Interviewer: The target is a DUF3304 domain-containing protein from Hafniaceae, or possibly one domain of it: MKKTIVVRNMVMLATLLTSGTVVFGESSSGANLTGVNHTQKEITSFTANGYRGQVGGYTCCVMLPDKWVSGMKVNVEWKSASKITHSFPGYSDEKKYKEWEKNVKDNYVFHSAVVDIPKYSQACDLVIHFLPCDQVKATAACTVYGRGDYPIKETLNIPEPKTCPR

The starting binder is a nanobody, with each chain numbered sequentially: EVQLVESGGGLVQPGGSLRLSCAASGSTFNINFMAWYRQAPGKGRELVAGINSNGNTAYADSVKGRFTISRDNAKNTLYLQMNSLRPEDTAVYYCAFRYLNSGSGYRENYWGQGTLVTVSS

Computed backbone of the complex, before any changes:
Amino acid sequence: MKKTIVVRNMVMLATLLTSGTVVFGESSSGANLTGVNHTQKEITSFTANGYRGQVGGYTCCVMLPDKWVSGMKVNVEWKSASKITHSFPGYSDEKKYKEWEKNVKDNYVFHSAVVDIPKYSQACDLVIHFLPCDQVKATAACTVYGRGDYPIKETLNIPEPKTCPR
Amino acid sequence: EVQLVESGGGLVQPGGSLRLSCAASGSTFNINFMAWYRQAPGKGRELVAGINSNGNTAYADSVKGRFTISRDNAKNTLYLQMNSLRPEDTAVYYCAFRYLNSGSGYRENYWGQGTLVTVSS
Repeated sequence: MKKTIVVRNMVMLATLLTSGTVVFGESSSGANLTGVNHTQKEITSFTANGYRGQVGGYTCCVMLPDKWVSGMKVNVEWKSASKITHSFPGYSDEKKYKEWEKNVKDNYVFHSAVVDIPKYSQACDLVIHFLPCDQVKATAACTVYGRGDYPIKETLNIPEPKTCPR
Repeated sequence: EVQLVESGGGLVQPGGSLRLSCAASGSTFNINFMAWYRQAPGKGRELVAGINSNGNTAYADSVKGRFTISRDNAKNTLYLQMNSLRPEDTAVYYCAFRYLNSGSGYRENYWGQGTLVTVSS
């Protein structure tokens, strides 16, 4: 079996066949999907290539190639809400609770981005990082956020700048 | 230090059943993801079934309704119940565990050596 030759040829074919046949002749691993919210906006759920993900929780399963290929991308869709100035009123006053709930729901904005998956030596969890100015970054590395070799360096709770870079 | 050992493979006729087991030794309890993969001759390795720490499962379309993944956390054992076996299920089956090492904060992948399943009349 000419594994090196197959990998080169399958990379060309995989760009044409990513719509359903990418695993043919190439090894892949299952991975959890999770999200990290670095913003002060409310972001709780999203999709990555159509698979549902949760901020702060794991969902299953996305497929990642064992061998990273240059140009790998993920399509991320999410909704966000600006921070609500009204504090949570509790459940005891149903009218105030319902008004608060409506305000939260009416403030959702929907977003989409296609982002690179940085080089990895082994595929682990797919982690989607939500950053200010509707920026998104992805990793699939086996390190975790907060370690020195983790690719995403931004801290949590970053306020939105007054103007966003283009 | 962590070792995974598969068992339960063998030769079976089409329509038959097998139950694969994967026993972990030297493991921690911070299991992130467990899965069965298979690799047929001349093909890439594919996910057959996976289960995460939340109990969420995923199956390859080719095995849905026929295979069931399960785990026994007390025994650190992963199972694959394979029913209605077909010749195209012939492969070496591998278990894989992904742990979160709470001390290092790294995810660590471990693979078994594989067990052969042959479906043939």

Designer: Every structure and outcome here comes from computation, not from measurement.

Interviewer: The first round puts glutamate in place of Arg98 in the binder's CDR3. The arginine hydrogen-bonds to the backbone of target Gly30 and rests against Cys124. Which binds more tightly, this variant or the starting design, our reference?

Designer: The reference, by a large predicted margin, so it stays. The variant finds no reliable binding pose. Glutamate is shorter, cannot donate that hydrogen bond, and probably brings an unwelcome negative charge near target Asp125.

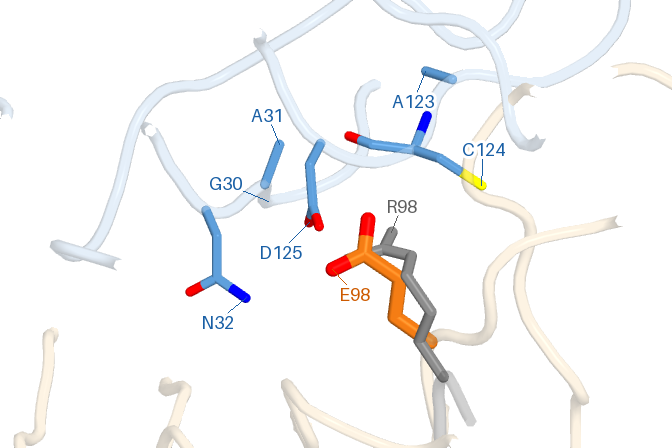
Glutamate in place of Arg98, overlaid on the earlier pose near target Gly30, Cys124 and Asp125, with the old side chain gray, the new one orange and target residues blue. Each close-up shows one of several predicted models, with close polar atoms joined by dashes; a bond that most other predictions lack is treated as absent in the text.

Interviewer: CDR3's Arg107 lies against target Cys124, Asp125 and Cys142. It forms a salt bridge with Asp125, pairs backbones with Cys142 and hydrogen-bonds to Thr143's backbone. With methionine in place of Arg107, is the complex more or less stable?

Designer: More stable, as modelled, and this becomes the reference. Methionine keeps the packing and backbone pairing but gives up the salt bridge and the Thr143 bond. Elsewhere, binder Arg98 gains a bond to target Ala123's backbone, while binder Asn52 loses contact with target Cys60. A flexible, nonpolar chain may suit the two cysteines better than a charged one.

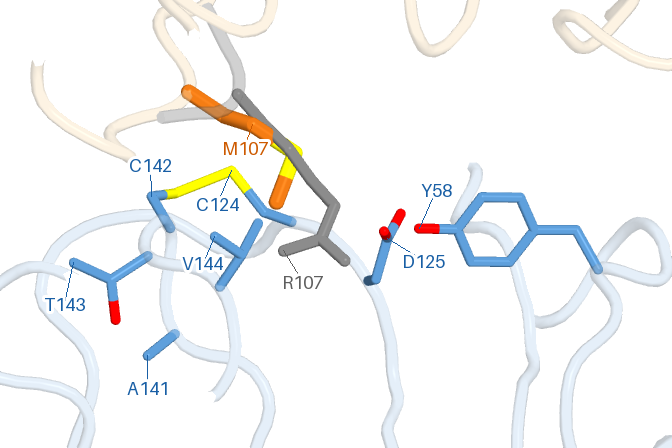
Methionine in place of Arg107, near target Cys124, Asp125, Cys142 and Thr143.

Interviewer: Gly105, also in CDR3, makes a backbone-to-backbone hydrogen bond with target Val144. Should I worry about isoleucine in place of Gly105?

Designer: Yes, binding is predicted to worsen, so we keep glycine. Isoleucine leans on target Arg147 and Gly148, but the Val144 bond disappears, as does binder Tyr106's bond to target Asp149. A branched side chain likely disturbs a close backbone approach that glycine allows.

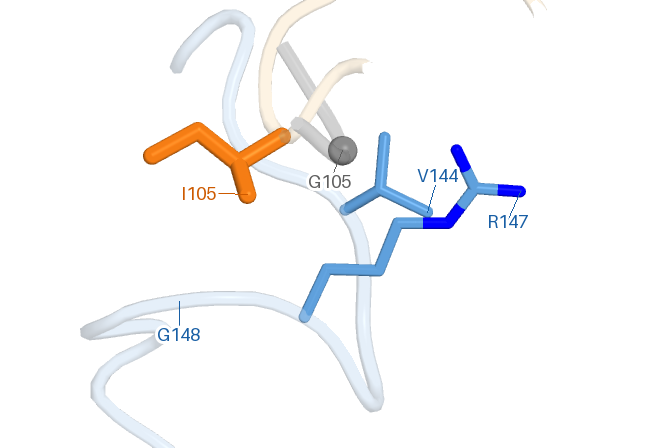
Isoleucine in place of Gly105, near target Val144, Arg147 and Gly148.

Interviewer: In CDR2, Asn52 hydrogen-bonds to the target's Asn32. With threonine in place of Asn52, does the binder hold on more tightly?

Designer: Seemingly not; its predicted grip loosens greatly, and the reference stands. Threonine sits against target Tyr58, Thr59 and Cys60 but loses the Asn32 bond. Other contacts appear, including binder Asn56 bonding to Tyr58's backbone, while binder Gly105 lets go of target Val144. Threonine is probably too short to replace the amide.

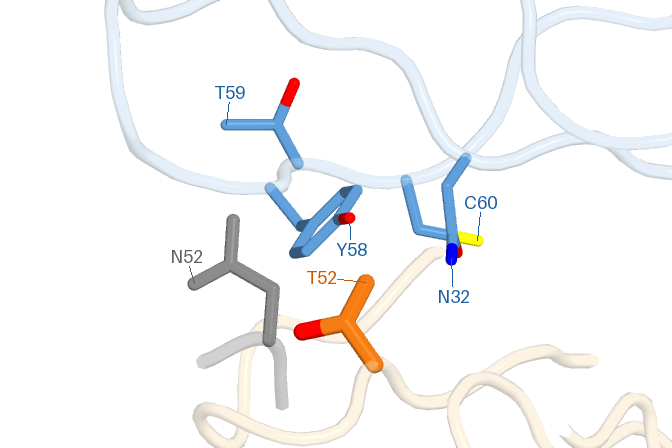
Threonine in place of Asn52, near target Asn32, Tyr58, Thr59 and Cys60.

Interviewer: Now take leucine in place of Tyr106 and isoleucine in place of Met107. The tyrosine rests on target Thr143 and bonds to Asp149; the methionine covers Cys124, Asp125 and Cys142. Is this variant predicted to bind more strongly?

Designer: No, it appears to bind more weakly, so neither change stays. Leucine only grazes Cys142 and Thr143 and cannot bond to Asp149. Isoleucine keeps Cys124 and Cys142, including the backbone pairing, but trades Asp125 for target Val144. Shorter, branched chains may fit less well, though either change could be responsible.

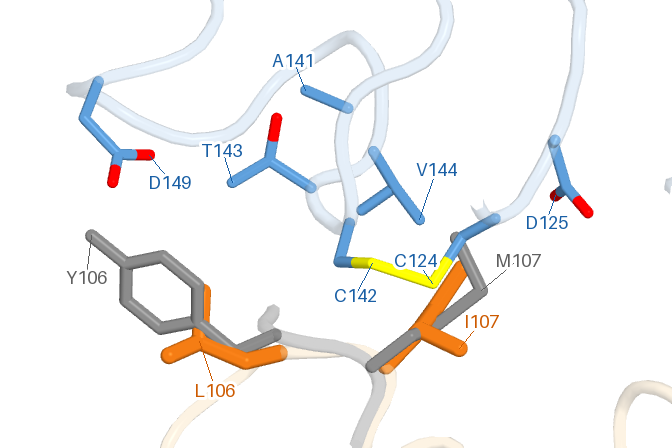
Leucine in place of Tyr106 and isoleucine in place of Met107, near target Cys124, Cys142, Thr143 and Asp149.

Interviewer: In CDR1, binder Asn32 hydrogen-bonds to the target's own Asn32 and Asp125, and Phe33 contacts target Gly30, Cys60 and Cys61. Which binds more tightly, the reference or a variant with arginine in place of Asn32 and leucine in place of Phe33?

Designer: The variant is predicted to, and it becomes the reference. Arginine keeps a backbone bond to target Asn32, forms a salt bridge with Asp125, and both lies against and bonds to target Tyr58. Leucine retains Gly30 and Cys61. Binder Asn52 regains Cys60, and binder Arg98 bonds to target Cys124's backbone. Arginine's reach and charge plausibly help, but the two changes share the credit.

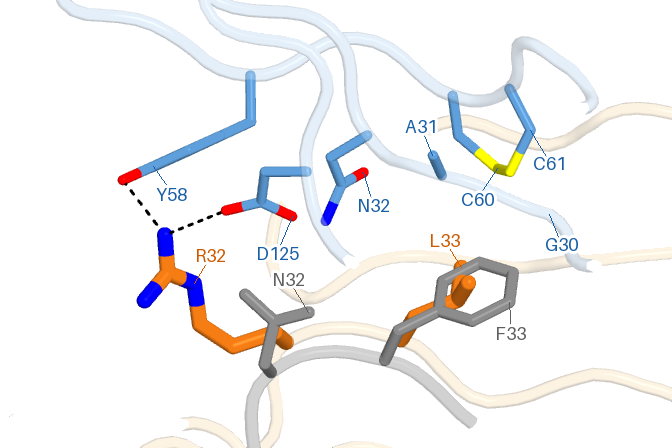
Arginine in place of Asn32 and leucine in place of Phe33, near target Gly30, Asn32, Tyr58, Cys61 and Asp125.

Interviewer: Binder Tyr106 still touches target Thr143 and bonds to Asp149. Does arginine in place of Tyr106 make the complex more or less stable?

Designer: About equally stable in the prediction, so tyrosine stays. Arginine keeps the Thr143 contact and forms a salt bridge with Asp149. One long chain with a polar tip apparently substitutes for another.

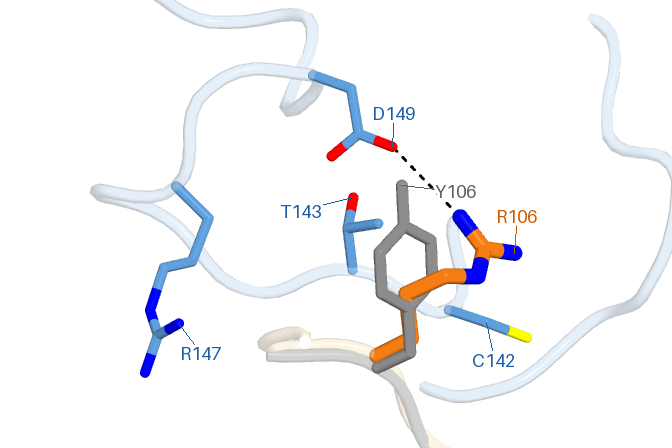
Arginine in place of Tyr106, near target Thr143 and Asp149.

Interviewer: CDR2's Asn54 bonds to the backbone of target Tyr58, while CDR3's Ser102 has no lasting contact. Might aspartate in place of Asn54, with leucine in place of Ser102, wreck binding?

Designer: No, predicted binding is about the same, and the reference stays. Aspartate, lacking the amide's hydrogen-bond donor, only brushes Tyr58. Leu102 bonds to target Arg147 through its own backbone. The effects could cancel, or both could be small.

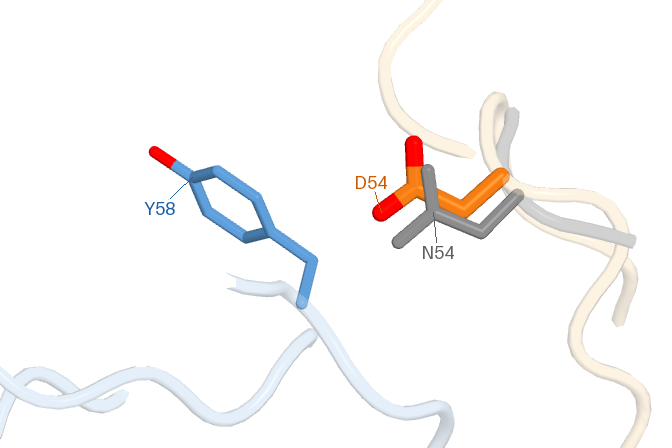
Aspartate in place of Asn54, beside target Tyr58.

Interviewer: CDR3's Asn101 has no consistent contact, unlike Tyr106 with target Thr143 and Asp149. Do aspartate in place of Asn101 and arginine in place of Tyr106 tighten the hold?

Designer: Seemingly not; the modelled grip stays similar, and neither is kept. Asp101 finds no steady partner. Arg106 touches Thr143 without the salt bridge this time, suggesting that a bond to Asp149 is dispensable.

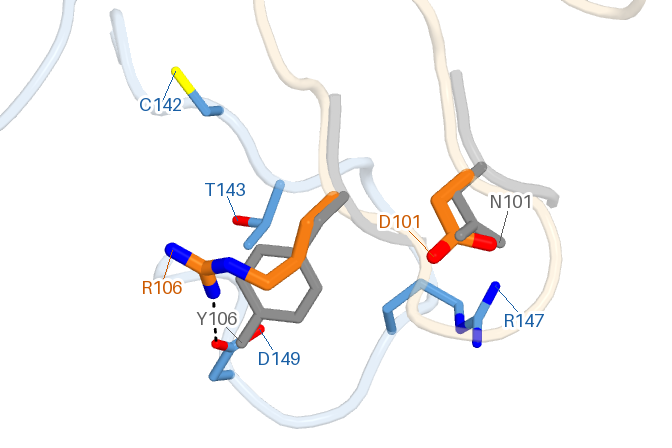
Aspartate in place of Asn101 and arginine in place of Tyr106, near target Thr143, Arg147 and Asp149.

Interviewer: Neither Asn101 nor Gly103 in CDR3 engages the target steadily. Is a variant with aspartate in place of each predicted to bind more strongly?

Designer: No, it appears comparable, so we keep the reference. Asp101 skims target Arg147, and Asp103 bonds to it through its own backbone. Binder Arg45 loses a bond to target Ser28's backbone. Neither acid forms a salt bridge, which may be why the added charge brings nothing.

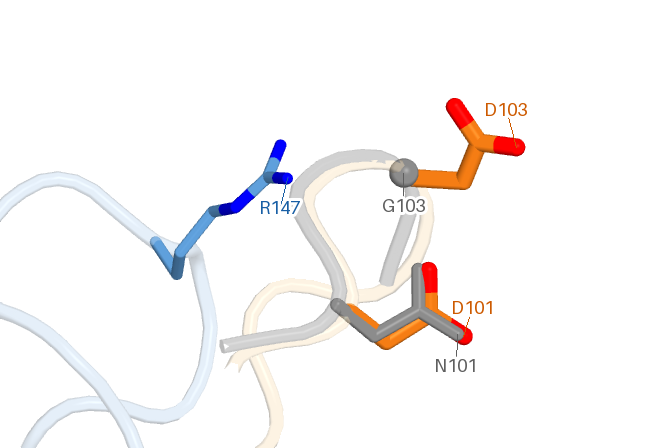
Aspartate in place of both Asn101 and Gly103, near target Arg147.

Interviewer: Binder Ser104's backbone bonds to target Arg147, and Tyr106 meets Thr143 and Asp149. Which binds more tightly, the reference or a variant with threonine in place of Ser104 and arginine in place of Tyr106?

Designer: Neither; they look equivalent in the prediction, so nothing carries forward. Threonine scarcely reaches Arg147, while arginine contacts Thr143 and forms the Asp149 salt bridge. Since Arg106 alone makes little difference, Ser104's bond probably matters little too.

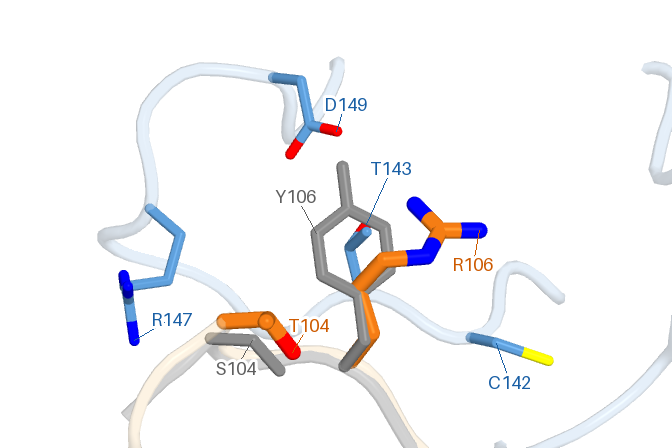
Threonine in place of Ser104 and arginine in place of Tyr106, near target Thr143, Arg147 and Asp149.

Interviewer: What about aspartate in place of Asn54 alone, where the binder bonds to target Tyr58's backbone? More or less stable?

Designer: About equally stable, as computed, and asparagine stays. The bond again fades to a light touch, while framework Gly44 pairs backbones with target Gly25. The Tyr58 bond looks expendable.

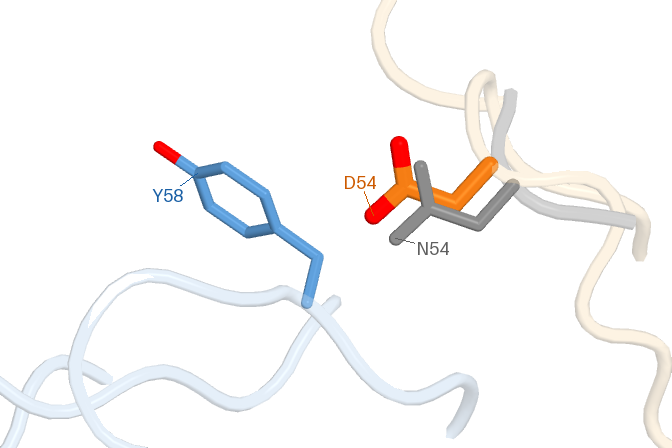
Aspartate in place of Asn54, next to target Tyr58.

Interviewer: Suppose aspartate in place of Asn54, the residue bonding to target Tyr58, comes with threonine in place of Met34, a CDR1 residue without regular target contact. Should I be worried?

Designer: No, the pair seems to leave predicted binding alone, and the reference holds. Thr34 also stays clear of the target, and Asp54 just grazes Tyr58. Neither position appears to contribute much.

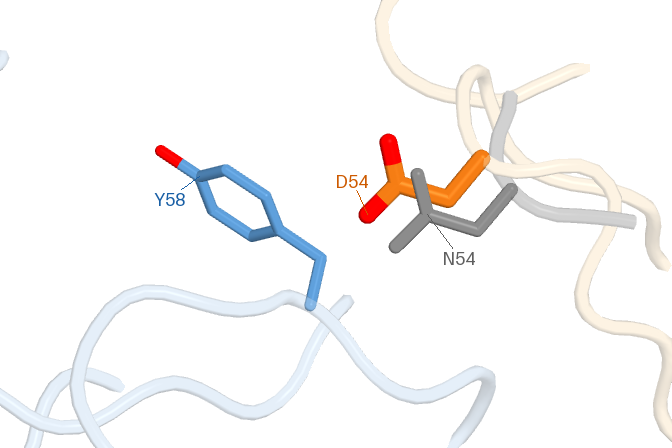
Aspartate in place of Asn54, with target Tyr58 nearby.

Interviewer: CDR1's Leu33 sits against target Gly30 and Cys61. Does glutamine in place of Leu33 give a tighter hold?

Designer: Seemingly not; the predicted grip loosens drastically, so leucine stays. No dependable pose emerges. Phenylalanine and leucine both fit here, so this patch probably needs a hydrophobic side chain and would leave a polar amide without partners.

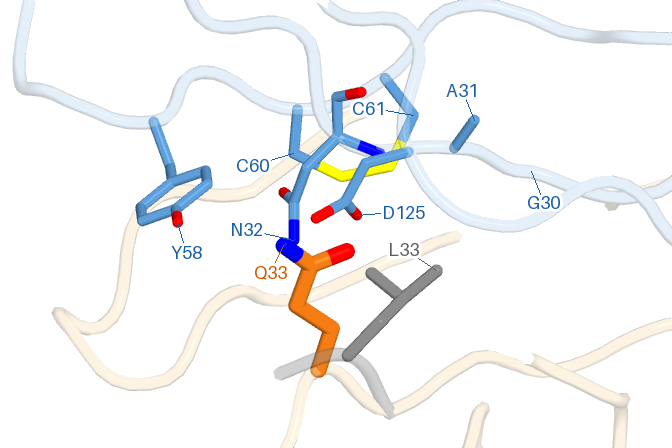
Glutamine in place of Leu33, overlaid on the earlier pose near target Gly30, Cys60 and Cys61.

Interviewer: CDR3's Glu108 makes no sustained contact. With threonine in place of Glu108, is binding predicted to be stronger?

Designer: No, it appears comparable, and glutamate stays. Threonine doesn't engage the target either, so the charge here likely matters little.

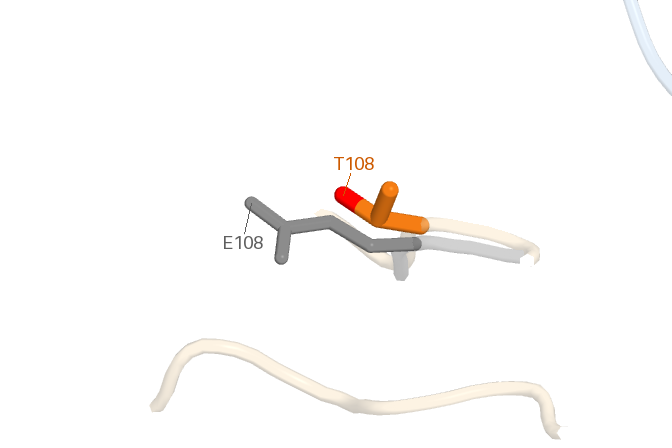
Threonine in place of Glu108, with no target residue close enough to show.

Interviewer: In the current reference, binder Asn52 bonds to target Asn32 and touches Cys60. Which binds more tightly, this reference or its variant with threonine in place of Asn52?

Designer: The reference is predicted to, and it stays. Threonine keeps Cys60 but again loses Asn32. Binder Leu33 shifts from target Gly30 to Cys60, binder Leu47 picks up Cys61, and binder Asn56 takes over Asn54's bond to target Tyr58. Threonine falls short in both backgrounds, suggesting that the amide's bond matters.

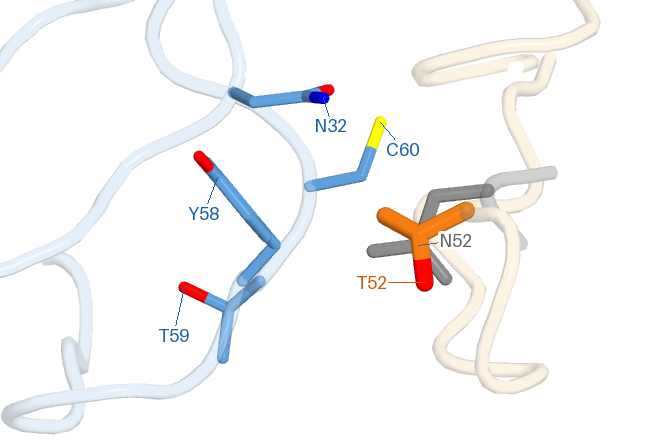
Threonine in place of Asn52, beside target Asn32, Tyr58 and Cys60.

Interviewer: Which design is best overall?

Designer: The one carrying Arg32, Leu33 and Met107, predicted to bind far better than the start: EVQLVESGGGLVQPGGSLRLSCAASGSTFNIRLMAWYRQAPGKGRELVAGINSNGNTAYADSVKGRFTISRDNAKNTLYLQMNSLRPEDTAVYYCAFRYLNSGSGYMENYWGQGTLVTVSS

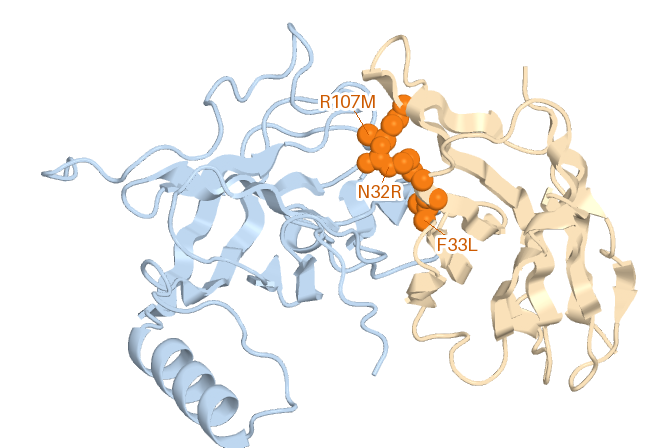
The whole final complex, with the target pale blue, the binder pale orange and side chains that differ from the start as orange spheres.

Interviewer: So what does this target want from a binder?

Designer: The predictions favor hydrophobic side chains against its cysteines: binder Leu33 at Gly30 and Cys61, and flexible Met107 at Cys124 and Cys142. Around those they favor well-placed polar groups: binder Arg98 at the Gly30 and Cys124 backbones, Asn52 at the target's Asn32, and Arg32, assessed only with Leu33, at Tyr58 and Asp125. Binder Gly105 appears to let CDR3 pair with target Val144, and position 106 accepts tyrosine or arginine over Thr143. Framework Tyr37, Arg45 and Leu47 also contact the target, though they are never varied.

The models disfavor glutamate at binder position 98, glutamine at 33, threonine at 52, isoleucine at 105, and leucine at 106 combined with isoleucine at 107. The changes tried at 34, 54, 101 to 104 and 108 are tolerated but bring no predicted gain.